The target was a DtxR family transcriptional regulator from a Clostridiales bacterium.

Target sequence: MKIREAVENYLEKIYIEIHKKGKVRQADICSAMHYSRPTVSIMLRDLRDKGYIHIDEKGFLSLTEKGTEIAGRVFERHCIIAAVLMFWGVTEETAMEDACKIEHDISDESFESIRKYYQNIKKCNHTDKMQ

Starting minibinder sequence: QKEEEKKLKEEVKEVIKEMKEYLKQYEEYYNPNGPNEYQDKYFYNFMKKEFDDFLEIVASASSSSSSSTLKLLRILIKLLRRFLRIFRPRR

Here is the predicted structure of the unmutated complex.
Amino acid sequence: MKIREAVENYLEKIYIEIHKKGKVRQADICSAMHYSRPTVSIMLRDLRDKGYIHIDEKGFLSLTEKGTEIAGRVFERHCIIAAVLMFWGVTEETAMEDACKIEHDISDESFESIRKYYQNIKKCNHTDKMQ
Amino acid sequence: QKEEEKKLKEEVKEVIKEMKEYLKQYEEYYNPNGPNEYQDKYFYNFMKKEFDDFLEIVASASSSSSSSTLKLLRILIKLLRRFLRIFRPRR
Repeated sequence: MKIREAVENYLEKIYIEIHKKGKVRQADICSAMHYSRPTVSIMLRDLRDKGYIHIDEKGFLSLTEKGTEIAGRVFERHCIIAAVLMFWGVTEETAMEDACKIEHDISDESFESIRKYYQNIKKCNHTDKMQ
Repeated sequence: QKEEEKKLKEEVKEVIKEMKEYLKQYEEYYNPNGPNEYQDKYFYNFMKKEFDDFLEIVASASSSSSSSTLKLLRILIKLLRRFLRIFRPRR
């Protein structure tokens, strides 16, 4: 079942698009995600009904506090995984794309191990001088 | 090699200036005791921590520069610049 993955992908994309454009409608999400209007419409209605987004009378999207918390967490995870991939030699563009795929398919335990690795490589370079 | 280090130093200066301005604007907009209107606390804290870690690595690199440290700085510059492209303060 990929319902959780779809919810997280949509919330993150809405989050990013609002920051980029200020005002965001369904069409902006269709364009950004390369999905059809019927597909996006169904998901946005579901997200609204579950309390993750608001859609005003003009069709503009906003995240609720609940939706914002999920989107922020997902964005952080993508950034951390991408940084680790780049440290291993993956190009920025590929790392960002693959981080999205990896984040959705791994457990919280696996992600937490990756986060610790990331902190350790930053800390090791930081502490080399102190030893 | 020296030309690459000079370019990296200029990039570091640019990113520090841009991130400081961005975070200052974000802090003025974001009120932890008010409604969470712009971003949740997770996101601000994540960006701030990444920038603080970057600054510490920059300070460490000025006294010694390993190949691994320079690589990490370049990766962190890319991450910070992605923040700046995506999360520009609204006017």

All structures and outcomes here were computed rather than measured, and may not reflect real binding.

Round 1 introduced L72P+I75M into the binder's third helix, where L72 had contacted target K122 and N125, and I75 target A83, M86 and F87. The variant was predicted to bind far more loosely than the starting design, which remained the current lead. P72 kept only N125, M75 lost A83, and binder K71 let go of target F87. Proline may have distorted the helix, though its effect was not isolated.

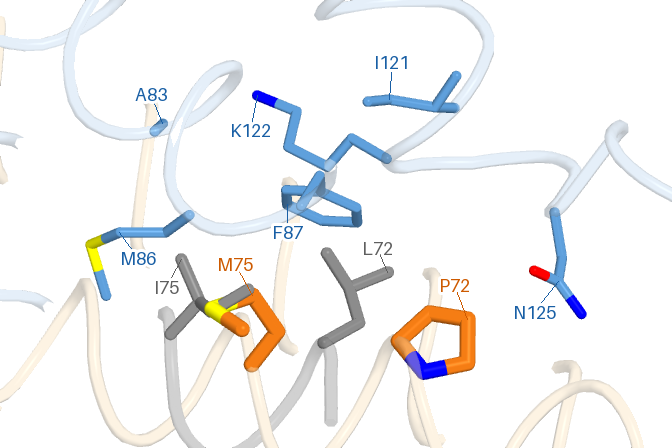
L72P+I75M near target M86, F87, K122 and N125, with old side chains gray, new ones orange and target residues blue. Only one of the repeated predictions is pictured each time, with dashes for its possible hydrogen bonds; a bond that most other predictions lack is treated as absent in the text.

Round 2 tried L79F+I86E; L79 had rested against target C79, and I86 against target F75. Engagement was expected to be preserved, and the lead stayed. F79 still met C79, while E86 only grazed target K20. New contacts, including binder F87 with target I16, may have offset the loss.

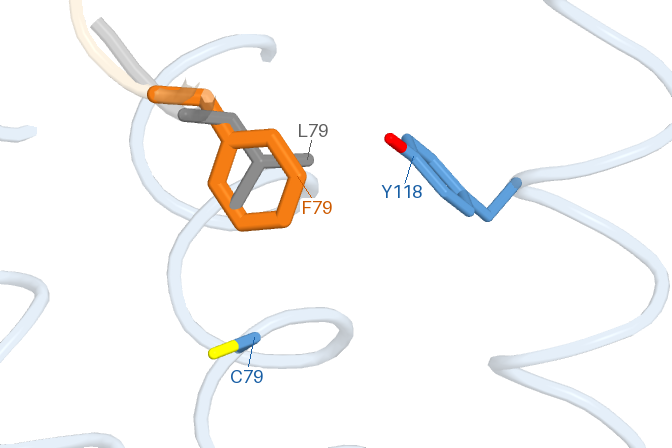
L79F beside target C79 and Y118.

Round 3 tested E56L+K71Y. E56 had brushed target H126, while K71 lay against target F87 and hydrogen-bonded to its backbone. Predicted binding strength held steady, so neither mutation was kept. L56 settled against H126 and Y71 added a bond to the target's M86 backbone, with no evident net benefit.

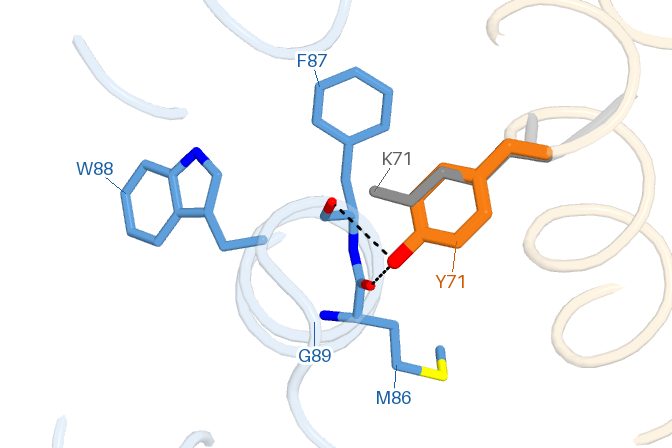
K71Y beside target M86 and F87.

Round 4 combined G34K+S60R. G34 had no lasting target contact, and S60, on the second helix, had only skimmed target H126. The pair stabilized the modelled complex and became the current lead. R60 hydrogen-bonded to the backbone of target K122, and binder L72 gained target F87. Since K34 made no lasting contact either, the likelier contributor was arginine, long enough to reach backbone carbonyls at the end of the target helix.

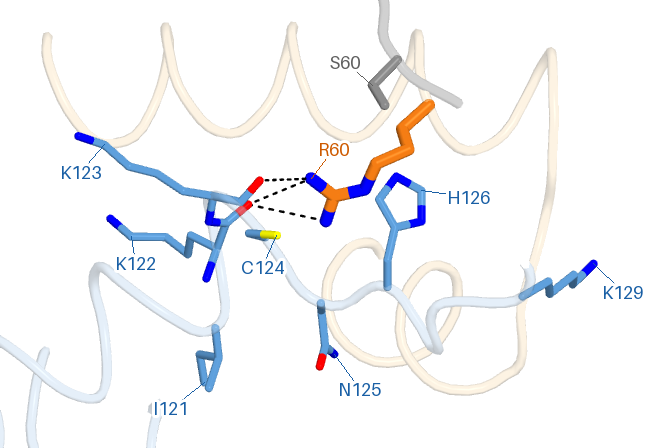
S60R near target K122, C124, N125 and H126.

Round 5 made Y38F+Y42I. Y38 had no consistent partner, and Y42 had lightly touched target E69 and R73. Predicted binding was on par with the current lead, which was retained. F38 remained unengaged, and I42 met target E69 and G72, perhaps too peripherally to matter.

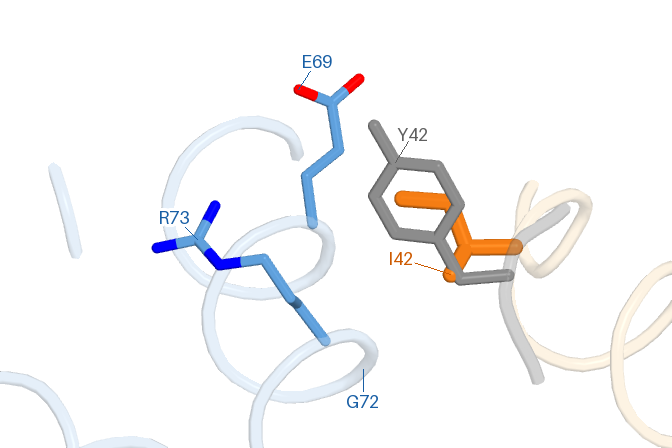
Y42I near target E69, G72 and R73.

Round 6 applied S68T+I75A. S68 had grazed target F87 and N125, and I75 had contacted target A83, M86 and F87. Engagement was expected to be enhanced, and this became the current lead. T68 nestled against F87 and target H126, while A75 kept M86 and F87. Binder F43 gained contacts with target Y15 and H19, and binder S66 with target T127, although binder K71 lost its backbone bond. Less bulk at 75 and an extra methyl at 68 may have seated the helix better.

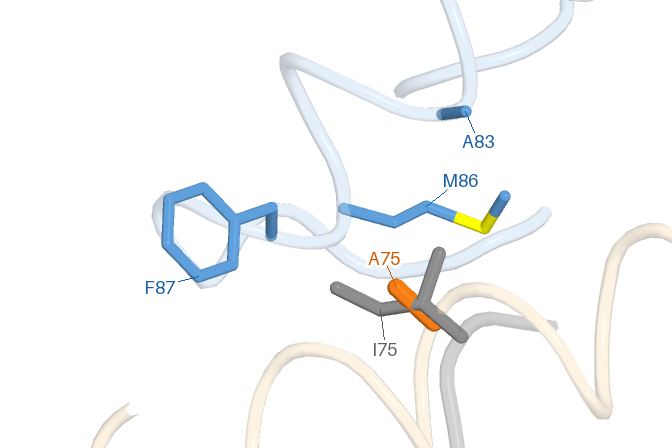
I75A facing target A83, M86 and F87.

Round 7 examined K71R+R82W; K71 had leaned on target F87, and R82 on target M96. Predicted binding weakened, and the pair was dropped. R71 bonded to the F87 backbone and W82 added target F75 and C79, but binder D40 lost target Y15 and binder Y42 its packing with target E69. The bulky tryptophan may have gained local contact at the expense of the overall fit.

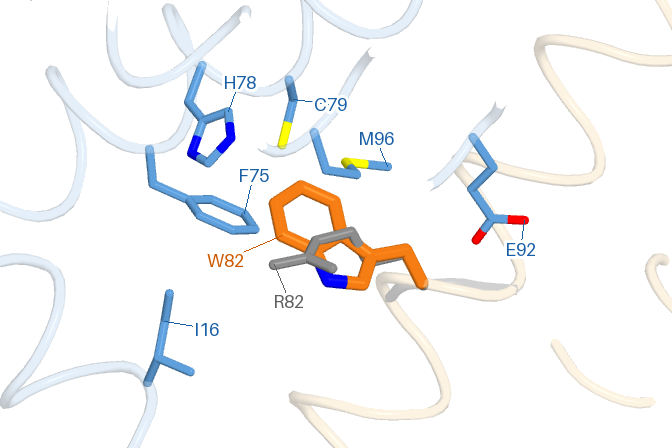
R82W near target F75, C79 and M96.

Round 8 introduced S67D+L79Q. S67 had hydrogen-bonded to target D128, and L79 had contacted target C79. The mutations destabilized the modelled complex and were discarded. D67 scarcely reached D128, plausibly because the two acids repelled. Q79 kept C79 and bonded to target Y118, but put a polar amide in a largely nonpolar patch, and binder L76 lost Y118. Either change could have been responsible.

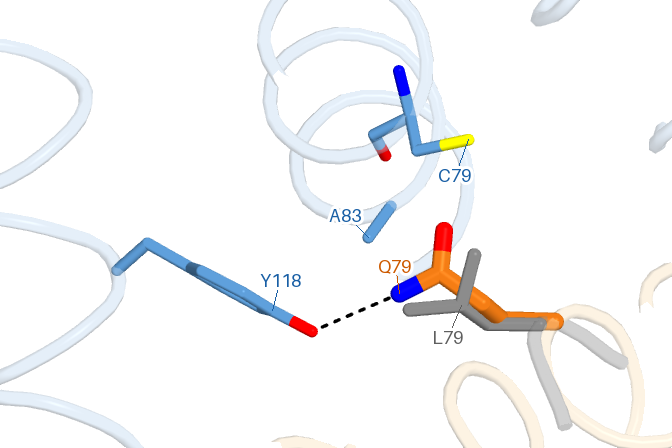
L79Q near target C79, A83 and Y118.

Round 9 tried Y29W+F51Y, at positions with no lasting target contact. The variant was predicted to match the current lead and was not adopted. Neither new ring engaged the target. Binder D40 again lost target Y15, suggesting that this loss alone did not explain the preceding outcomes.

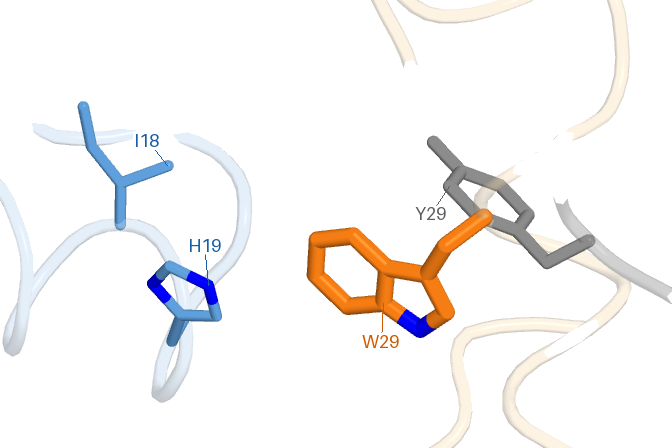
Y29W with target I18 and H19.

Round 10 tested T69V+I86T. T69 had brushed target H126; I86 had contacted target H19 and F75 and shared a backbone hydrogen bond with target K20. Engagement was expected to hold, and the lead stayed. V69 had no regular partner and T86 only grazed K20. As in round 2, the nonpolar side chain at 86 appeared dispensable.

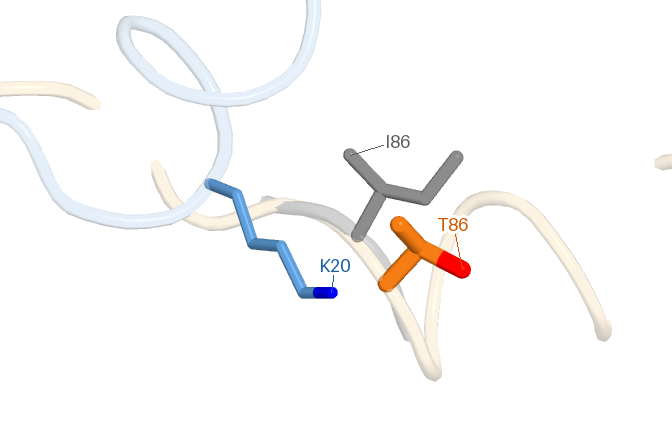
I86T near target K20, with the old binder laid onto the new pose.

Round 11 combined K71A+L72V. Both old residues had touched target F87, and L72 also target I121. Predicted binding strength fell, and the pair was set aside. Both replacements kept those partners and V72 added target K122, but binder R60 lost bonds to target C124 and N125, and binder S66 its bond to target H126. The shorter side chains may have supported this end of the interface less well.

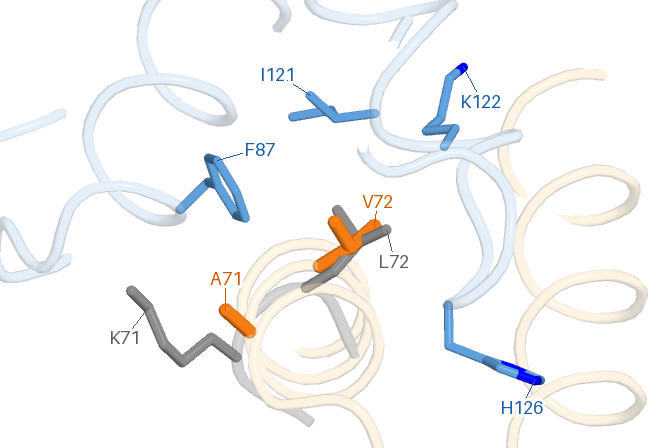
K71A+L72V near target F87, I121, K122 and H126.

Round 12 restored two starting residues with R60S+A75I. R60 had bonded to target N125 and the K122 and C124 backbones, and lain along K123; A75 had met target M86 and F87. The reversal destabilized the modelled complex and was not kept. S60 had no lasting contact, and although I75 regained target A83, binder F43 lost target Y15 and H19. This supported the value of R60, A75 or both, without separating them.

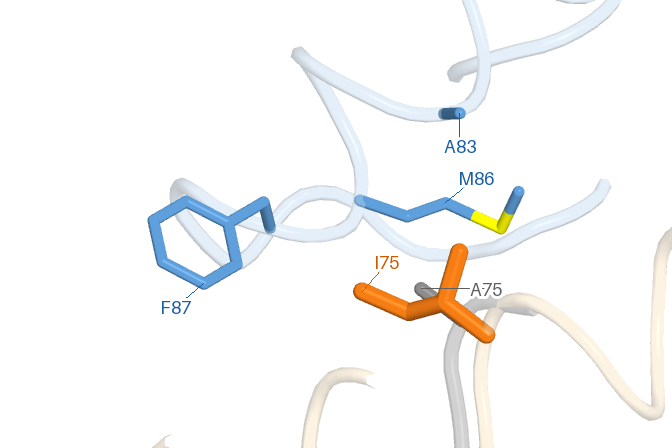
A75I facing target A83, M86 and F87.

Round 13 made I57S+F83R; I57 had rested against target K122, and F83 against target F75. Binding was predicted to be far looser than for the current lead, which stood. No reliable bound arrangement emerged, so contacts could not explain the result. Trading two hydrophobic residues for polar ones, one of them charged, plausibly undermined the interface or the binder's fold.

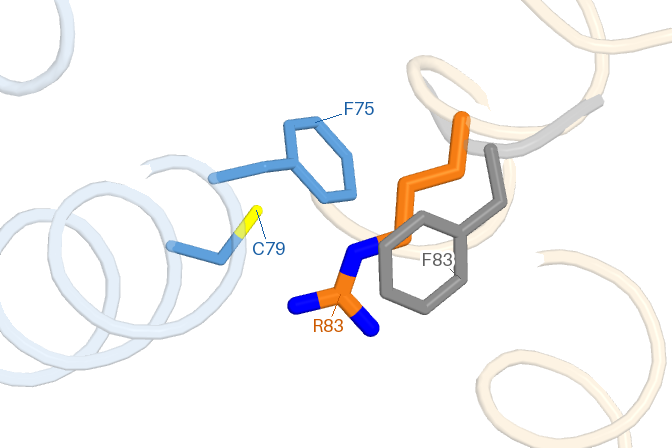
F83R with target F75 and C79.

Round 14 applied E50D+R60N. E50 had contacted and hydrogen-bonded to target Y118 and formed a salt bridge with target K122, while R60 had engaged target K122 through N125. Engagement was expected to be severely impaired, and the pair was dropped. Again the binder could not be placed with confidence. Both replacements were polar but shorter, so they may have lacked the necessary reach.

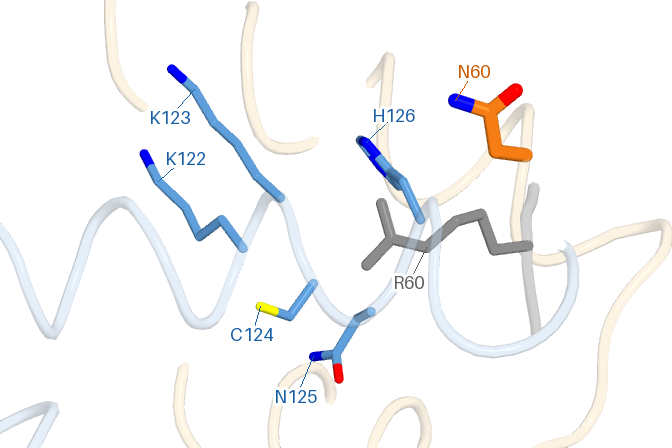
R60N with target K122, K123, C124 and N125.

Round 15 examined F46K+R60E. F46 had sat among target F75, E76, C79 and I80, and R60 had held the target's K122 to N125 stretch. Predicted binding strength dropped sharply, leaving the lead in place. The binder shifted: K46 kept only E76, through a salt bridge, and E60 moved to target H126 and K129. The new polar contacts probably could not replace the aromatic packing and arginine's bonds to backbone carbonyls, which glutamate cannot donate.

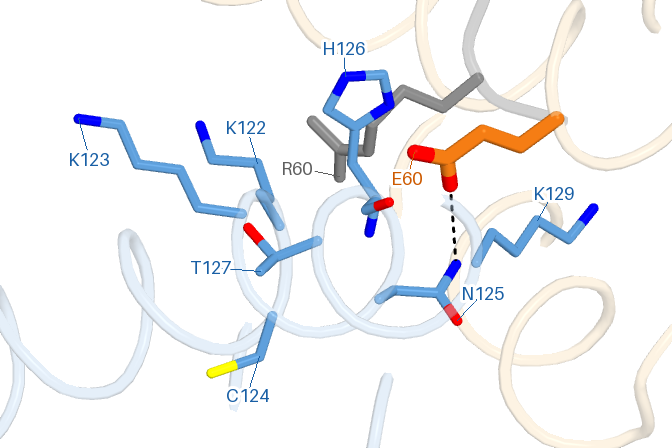
R60E near target K122, C124, H126 and K129.

Round 16 introduced L72I+L76R. L72 had contacted target F87 and I121, and L76 target Y118. The pair greatly destabilized the modelled complex and was discarded. The binder repositioned, with I72 meeting target K122 and C124 instead, and R76 bonding to Y118 and lying against K122. A positive charge beside that lysine may have been unfavorable, and isoleucine, branched near the backbone like valine in round 11, may have fitted poorly.

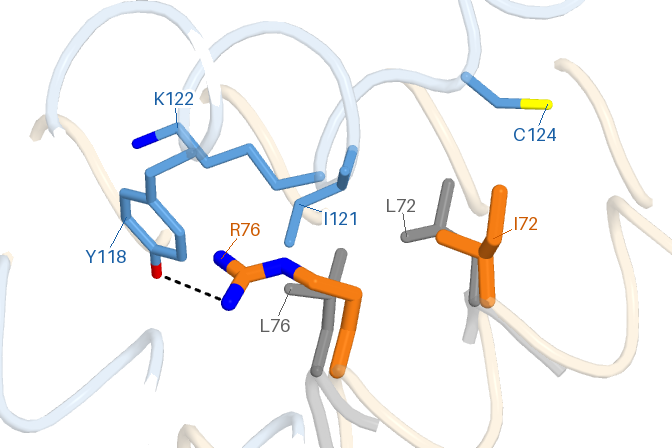
L72I+L76R near target Y118, I121, K122 and C124, with the old binder laid onto the new pose.

Round 17 tried Y38F+R88N in the binder's loops. Y38 had no consistent partner, and R88 had skimmed target H19 and K20. Predicted binding was level with the current lead, so neither was carried forward. N88 only brushed H19, while F38 now met target Y15, I18 and H19. Those contacts had been absent in round 5, suggesting a mobile loop that contributed little.

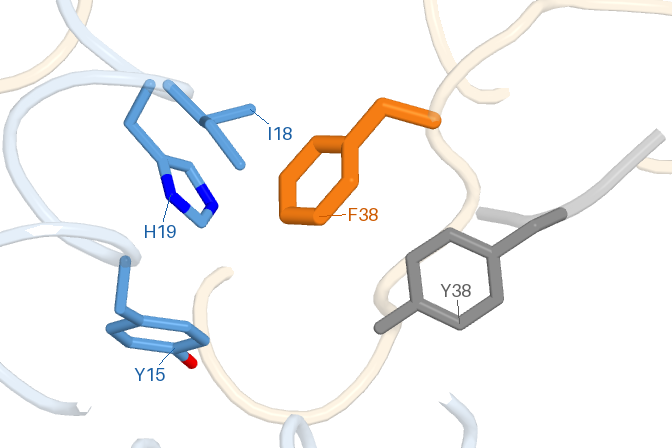
Y38F near target Y15, I18 and H19, with the old binder laid onto the new pose.

Round 18 tested R60Y+K78I. R60 had engaged target K122 through N125, and K78 had touched target M86 and E92. Engagement was expected to suffer, and the lead was retained. I78 kept both partners, though without a charge to complement E92. Y60 merely rested against target C124, making the loss of arginine's hydrogen bonds the likelier cause.

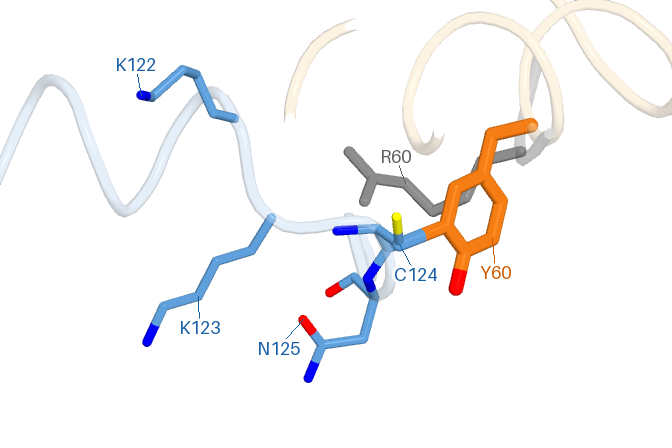
R60Y near target K122, K123, C124 and N125.

Round 19 combined S66A+F83W. S66 had contacted target H126 and T127 and bonded to the H126 backbone; F83 had met target F75. Predicted binding weakened greatly, and the pair was dropped. A66 disengaged and W83 met target C79 instead of F75, while binder F43 lost target Y15 and H19, and binder F46 lost target I80. The larger ring may have crowded the aromatic cluster, with the missing serine hydroxyl perhaps adding to the cost.

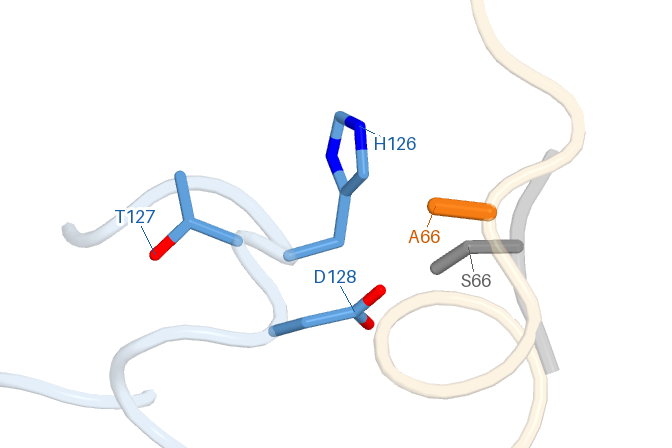
S66A near target H126, T127 and D128.

The best design overall came from round 6 and carried G34K+S60R+S68T+I75A. It had a confidently modelled interface and was predicted to bind better than the starting design.

Final minibinder sequence: QKEEEKKLKEEVKEVIKEMKEYLKQYEEYYNPNKPNEYQDKYFYNFMKKEFDDFLEIVARASSSSSSTTLKLLRALIKLLRRFLRIFRPRR

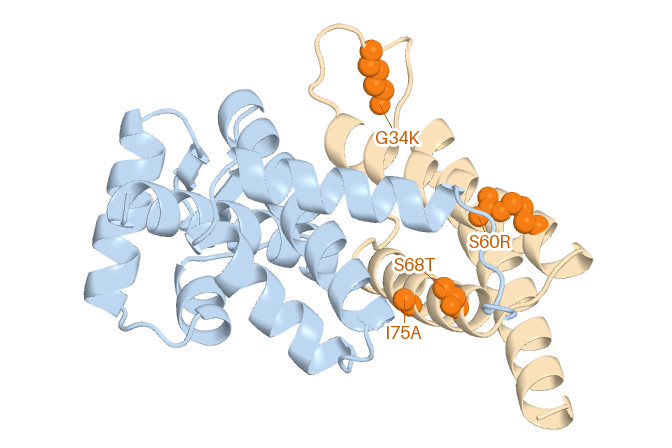
The final complex, with the target pale blue, the binder pale orange and side chains that differ from the start as orange spheres.

Because mutations always came in pairs, preferences at single positions remained inferences. The predictions favored a hydrophobic center: phenylalanines at binder 43, 46 and 83 around target F75, with F43 extending to target Y15 and H19, F46 to target C79 and I80, and a nonpolar residue at binder 79. Against target M86 and F87, they favored a small alanine at binder 75 together with threonine at 68. Leucines at binder 72 and 76 suited target F87, I121 and Y118.

Around target K122, the predictions favored keeping binder E50 and D53 as salt-bridge partners and I57 for packing. They also favored a long hydrogen-bond donor at binder 60, where every variant replacing arginine fared worse, and serines at 66 and 67 facing the target's H126 to D128 loop.

Binder positions 29, 38, 42, 51, 56, 69, 86 and 88 tolerated the substitutions tried. The predictions disfavored variants with a positive charge at binder 46, 76 or 83, tryptophan at 82 or 83, proline, valine or isoleucine at 72, or an acid facing target D128, even when they made new contacts.